# Designing a minibinder against a Mesorhizobium Orf172 domain protein

The target was a bacteriophage T5 Orf172 DNA-binding domain-containing protein from an unclassified Mesorhizobium.

Target sequence, possibly one domain of the protein: MTIIRKHGPRPVREDPGFVYVMTAEHGGVKIGMSTDPTRRCKAVNRNKAIKAVVVFQRHFADHDDAERLTHIALAKWRLSGEWYSCPVEAAVAAVEALPA

Starting binder: SPAVDRLFELLLEYADTDDPGVQSAIADEMTAILLRDPSLMLKAMLRYKEERGGDKRKLRKLLDFAMSLMAEVVRQRARDAARSGTPPA

The two are predicted to dock like this:
């Protein structure tokens, strides 16, 4: 018996990986997502005069959703893009409060 | 919390509509609630994810909407604070 699969819109999939918190030498806190935050940090530093370091990361079953929830939680501190003026501890607390 | 309950109901309705007029009316009502307490958006979104997060397309639509709406709410609160002039305590 041959089963022929019909094609259609693919469902949105879970994206396992990390939400990370980076600090930069000149201030600011960056919130992002990556399956490899260390490699991501190297990329951030390569293309800009920014000395960023990863200070926290947490694994989630769907890091896309977790990153978005973190941005919602920190909205009042948003500078531009994914950079925030919040204290580092506030960013870490926001990520730690999310369901894994 | 009645305010979180109302935000959750509005998120449910937003997830199910593509009508720009309905979307705009929902955004206006949510903005009024969130201007009083912006922290309620995270609570409502966490409830939505817990109860309805199985439909990932709708969840991501709402997360994107919530991020945009919160950016506007924060800007409006800053404008309102500047215009009202915060008197000394």
């Amino acid at each position: 018996m041959t089963i022929i699969r019909k094609h259609g819109p693919r469902p949105v999939r879970e994206d396992p990986g990390f939400v990370y918190v980076m600090t930069a030498e000149h201030g600011g806190v960056k919130i992002g997502m990556s399956t490899d935050p260390t490699r991501r940090c190297k990329a951030v530093n390569r293309n800009k005069a920014i000395k960023a370091v990863v200070v926290f990361q947490r694994h989630f079953a769907d890091h896309d959703d977790a990153e978005r929830l973190t941005h919602i939680a920190l909205a009042k501190w948003r500078l531009s893009g994914e950079w925030y003026s919040c204290p580092v501890e506030a960013a870490v607390a926001a990520v730690e409060a999310l369901p894994a | 919390s009645p305010a979180v309950d109302r935000l959750f109901e509005l998120l449910l309705e937003y997830a199910d509509t593509d009508d720009p007029g309905v979307q705009s009316a929902i955004a206006d009502e949510m903005t009024a609630i969130l201007l009083r307490d912006p922290s309620l958006m995270l609570k409502a979104m966490l409830r939505y994810k817990e109860e309805r997060g199985g439909d990932k397309r709708k969840l991501r639509k709402l997360l994107d909407f919530a991020m945009s709406l919160m950016a506007e709410v924060v800007r409006q609160r800053a404008r309102d604070a500047a215009r009202s002039g915060t008197p000394p305590a």

All structures and binding changes here are computed predictions, not experimental observations.

## Helix 3 and the target's L69 and A73

The first trial, L42→R, was predicted to bind far worse than the baseline, at this point the starting design. In the binder's third helix, L42 had rested against the target's L69 and A73. Arginine brought a long, charged side chain to that nonpolar patch, and the complex could no longer be modelled reliably.

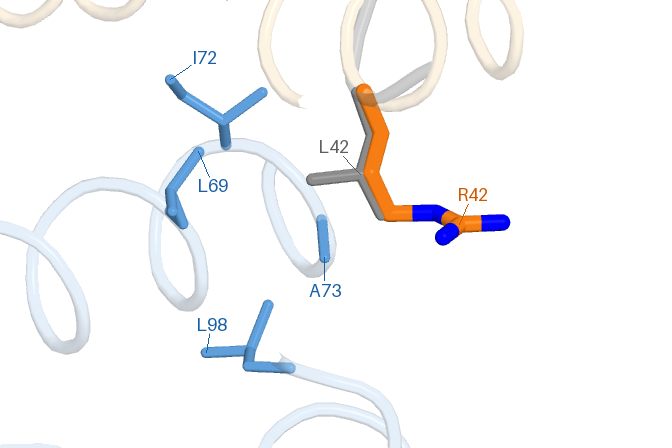
L42→R laid onto the earlier pose near the target's L69, I72 and A73, with the old side chain gray, the new one orange and target residues blue. Dashes in these pictures mark polar contacts in a single prediction; the text goes by what most predictions agree on, which may be fewer bonds.

With L42→H, the target was also expected to be bound far more weakly. No trustworthy pose emerged, but histidine's flat, polar ring is plausibly a poor replacement for leucine against two purely hydrocarbon side chains.

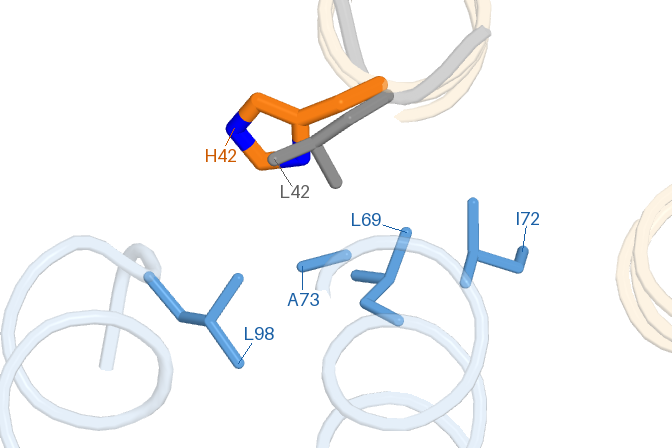
L42→H overlaid on the earlier pose, beside the target's L69, I72, A73 and L98.

## The charged edge and the middle of helix 4

The predicted verdict on R60→L was strongly detrimental. From helix 4, R60 had formed salt bridges with the target's D15, D62, D64 and D65, hydrogen-bonded to the backbone of its R13 and touched its V12, despite lying near the like-charged R68. Leucine can make none of those polar interactions, which may be why the variant's placement became uncertain.

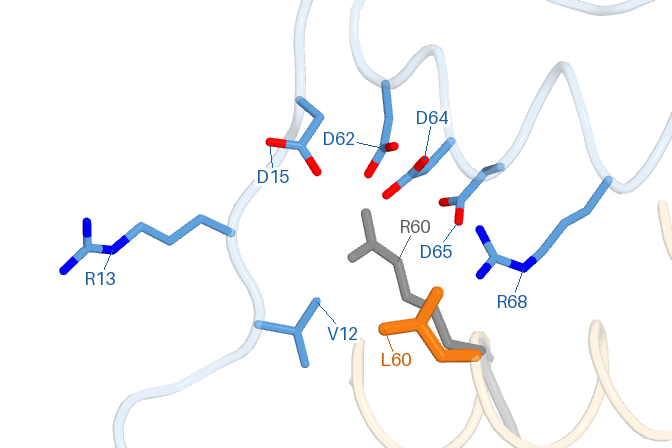
R60→L overlaid on the earlier pose, among the target's V12, R13, D15, D62, D64, D65 and R68.

For the binder carrying L63→N, modelled association was heavily disfavored relative to the baseline. L63, a turn further along helix 4, had nestled against the target's D65, R68 and L69. No dependable pose was found with asparagine, whose amide probably gives up nonpolar packing and is costly to shield from water.

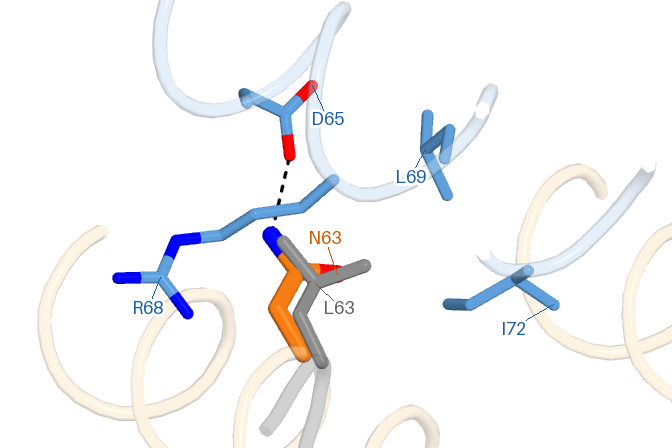
L63→N with the target's D65, R68, L69 and I72.

Following K49→N, predicted binding fell far below the baseline. K49 had reached from helix 3 to form a salt bridge with the target's D65. Asparagine is shorter and neutral, and the lack of a convincing pose suggests that the lysine's reach, charge or both mattered.

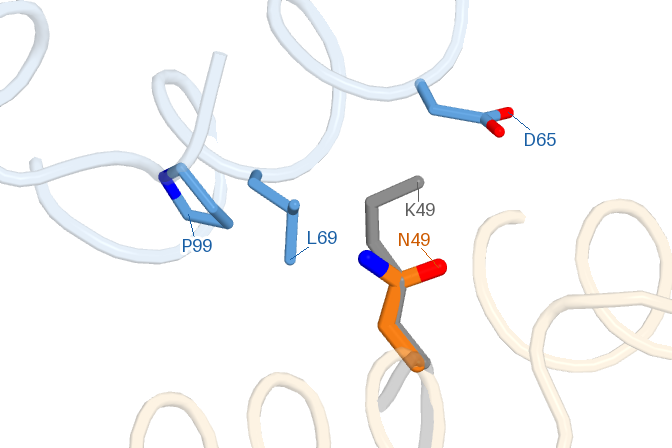
K49→N overlaid on the earlier pose, near the target's D65, L69 and P99.

L63→V was likewise judged very harmful to predicted binding. Valine kept the contact with the target's R68 but not those with D65 and L69. Elsewhere, the binder's M45 took over from L46 against the target's L69, and R60 lost its salt bridge to the target's D15. Together with the asparagine result, this suggests that position 63 needs leucine's length as well as its hydrophobicity.

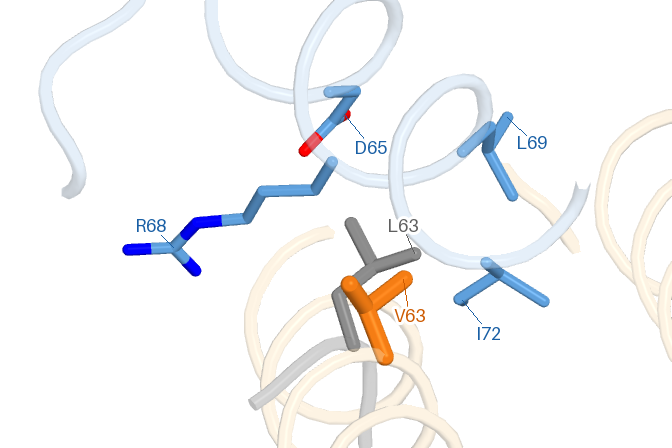
L63→V with the target's D65, R68, L69 and I72.

## Position 42 on helix 3

With L42→M, computed association was strongly disfavored. Methionine is nonpolar, yet it yielded no reliable pose in place of leucine's contacts with the target's L69 and A73. Its longer, unbranched and more flexible side chain may simply have been the wrong shape.

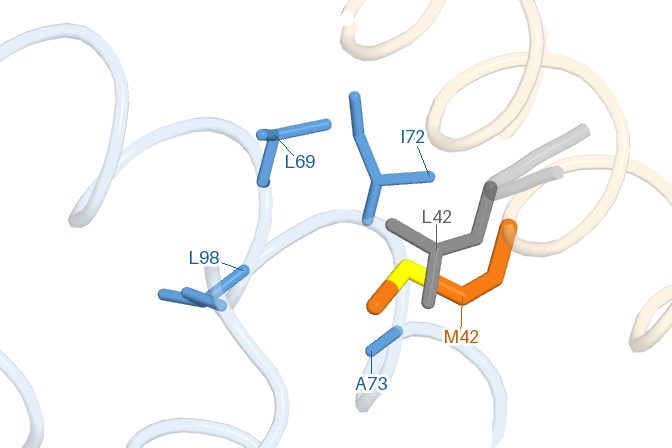
L42→M beside the target's L69, I72, A73 and L98.

After L42→I, the target was predicted to be bound better, and this variant became the baseline. Isoleucine met the same target residues, L69 and A73. Around it, the binder's M45 gained contact with the target's L69, L46 lost the target's L69 and P99, and R60 lost the target's D15.

Similar shifts had accompanied L63→V, so they do not explain the gain by themselves. The variants at position 42 instead suggest a snug site for a compact, branched hydrocarbon, with isoleucine's shape fitting best.

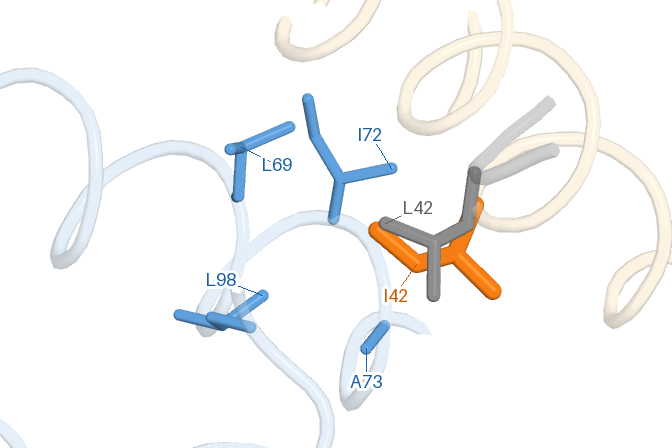
L42→I beside the target's L69, I72, A73 and L98.

## Helix 4 facing the target's D62 and D65

K56→Y proved strongly detrimental in the prediction. In the starting design, K56 had formed salt bridges with the target's D62 and D65 and leaned on its V12. Tyrosine only grazed D62, and its neutral ring presumably could not make up for the missing positive charge.

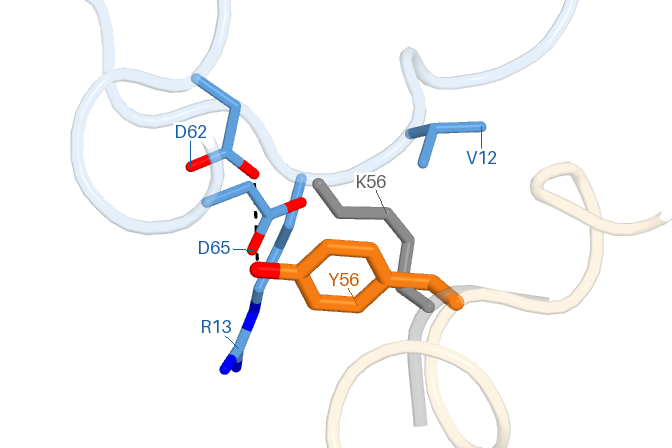
K56→Y near the target's V12, R13, D62 and D65.

For the K56→E binder, predicted association was also far less favorable than for the baseline. No credible pose remained. Glutamate put a negative charge where lysine had faced the target's aspartates, so repulsion is a likely cause. Both substitutions point to a preference for positive charge here.

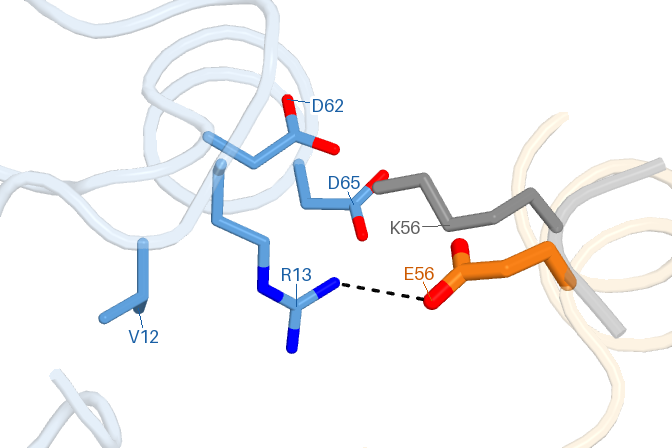
K56→E near the target's V12, R13, D62 and D65.

Following L59→Y, modelled binding improved, and the tyrosine joined I42 in the baseline. L59 had only brushed the target's D65, whereas Y59 lay against it and formed a hydrogen bond. A longer side chain tipped with a hydroxyl suits a carboxylate that leucine could hardly reach.

The surroundings changed too. The binder's K49 bridged to the target's D65, a pairing also seen in the starting design, while R60 and L63 lost touch with that aspartate. Further away, the binder's P38 met the target's K76, and M45 left the target's L69. The hydrogen bond is thus a plausible contributor within a wider rearrangement.

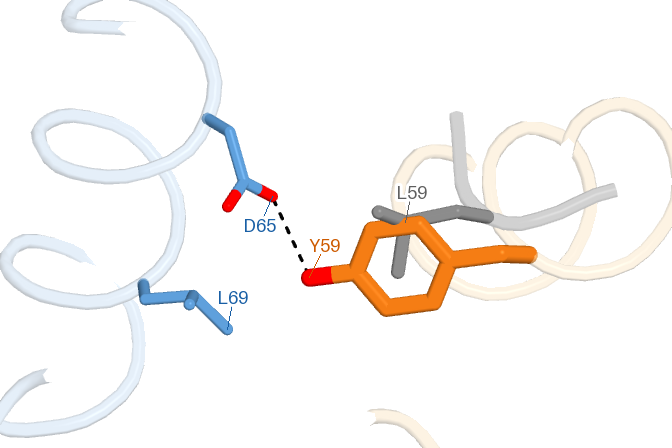
L59→Y with the target's D65 and L69.

## Around the target's I72, and positions off the interface

The computed effect of A66→H was a large loss of binding. Like the alanine on helix 4, histidine touched the target's I72, and the binder's I42 and M45 now did so too. However, the binder's L63 lost the target's L69, and M67 lost the target's R68 and H71. The bulkier ring probably wedged helix 4 away from its partners.

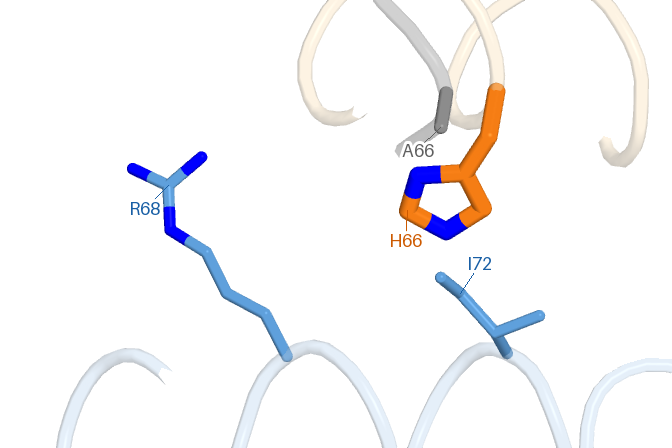
A66→H with the target's R68 and I72.

With F8→Y, predicted association was on par with the baseline, so the substitution was not kept. Neither residue at this helix 1 position made lasting contact with the target, leaving the added hydroxyl no evident role in binding.

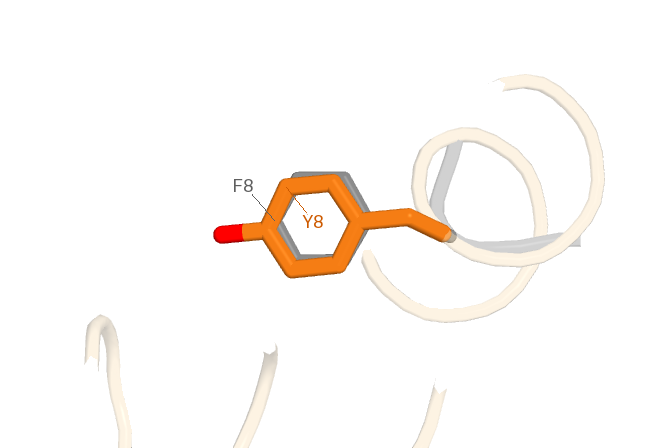
F8→Y, with no target residue close enough to draw.

After E50→R, the target was expected to be bound about as well as before, and E50 stayed. Although it neighbors K49 on helix 3, position 50 had no stable contact with the target with either charge.

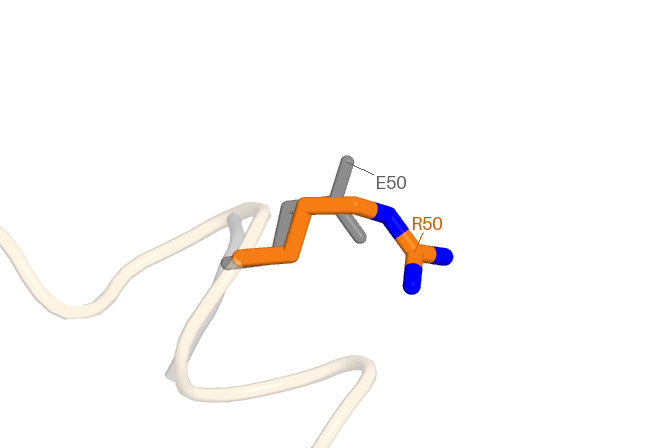
E50→R, with no target residue near enough to show.

The predicted verdict on M41→L was detrimental, though less so than the earlier losses. Both side chains reached from helix 3 to the target's I72, so the contacts do not explain the drop. Methionine's flexibility may let it settle more closely against that residue.

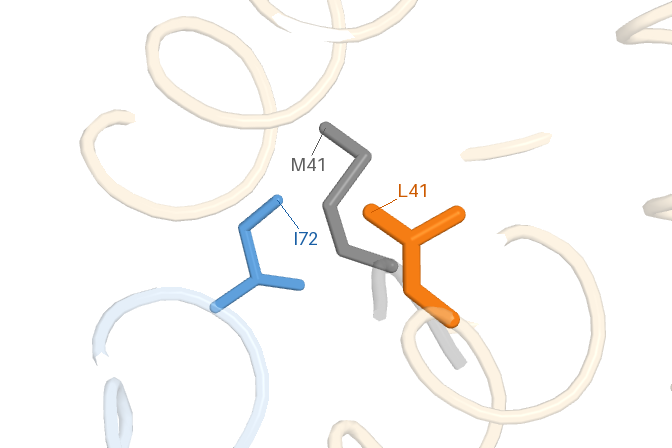
M41→L against the target's I72.

For the binder carrying E13→R, modelled association was favored, and this became the new baseline. Neither glutamate nor arginine at this helix 1 position held a contact with the target, so the cause is unclear. Long-range electrostatics or an effect on the binder's own fold is possible, but the same charge reversal at position 50 had made little difference.

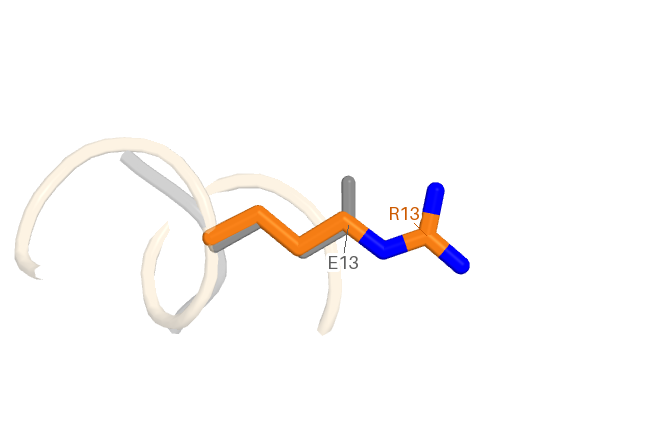
The binder's E13→R, with no target residue close enough to draw.

## Position 60 on helix 4

Following R60→S, predicted binding was about unchanged, and arginine was retained. In this baseline R60 only skimmed the target's D62, and serine made no persistent contact. The contrast with R60→L probably reflects the changed background, since arginine had by now lost the network it made in the starting design. The replacements also differed, however, so a small polar residue might simply be easier to tolerate than leucine.

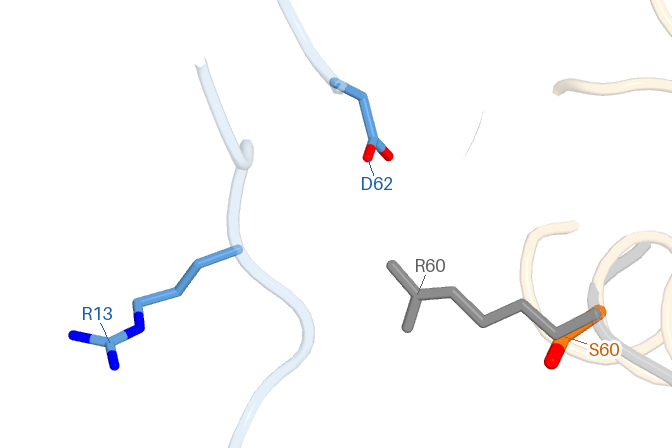
R60→S near the target's R13 and D62.

## What the target wants from a binder

The best design carried E13→R + L42→I + L59→Y. It was predicted to bind far better than the starting design, with a confidently modelled interface.

Final binder: SPAVDRLFELLLRYADTDDPGVQSAIADEMTAILLRDPSLMIKAMLRYKEERGGDKRKYRKLLDFAMSLMAEVVRQRARDAARSGTPPA

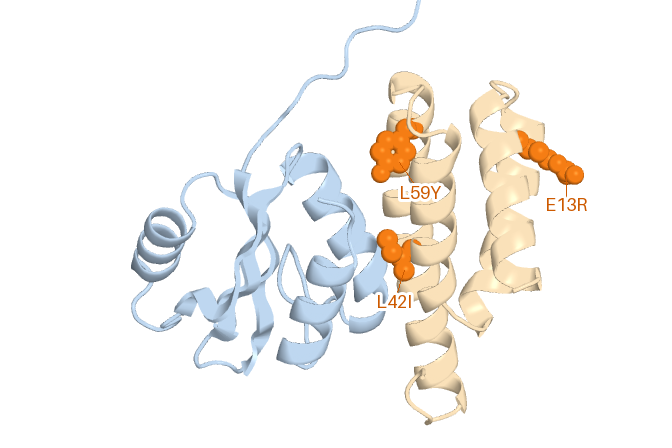
The final complex, with the target pale blue, the binder pale orange and the side chains that differ from the start as orange spheres.

The predictions favor closely fitted nonpolar side chains from helices 3 and 4 along the target's surface from L69 to A75. On the binder, that means isoleucine at 42 against the target's L69 and A73, and leucine at 63 against its R68 and L69. The target's I72 is best served by methionine at 41 and a small alanine at 66.

Several untested binder residues complete the modelled interface. M67 covers the target's R68, H71 and I72, while M70 and V74 meet its A75, P38 its K76 and L46 its L98. The binder's D64 forms a salt bridge with the target's R68.

At the target's D65, the predictions favor a long, positive side chain at binder position 49 and a hydrogen-bonding tyrosine at 59. Lysine was also preferred at 56 when tested, although it was not among the final contacts, and R60 appeared dispensable by the end. Away from the interface, arginine was favored at binder position 13 for reasons the contacts leave open.

The predictions argue against polar or charged residues at 42 and 63, a bulky ring at 66, and giving up the lysines at 49 and 56. Even conservative swaps call for care, since L42→M, L63→V and M41→L all kept a nonpolar side chain and still lowered predicted binding.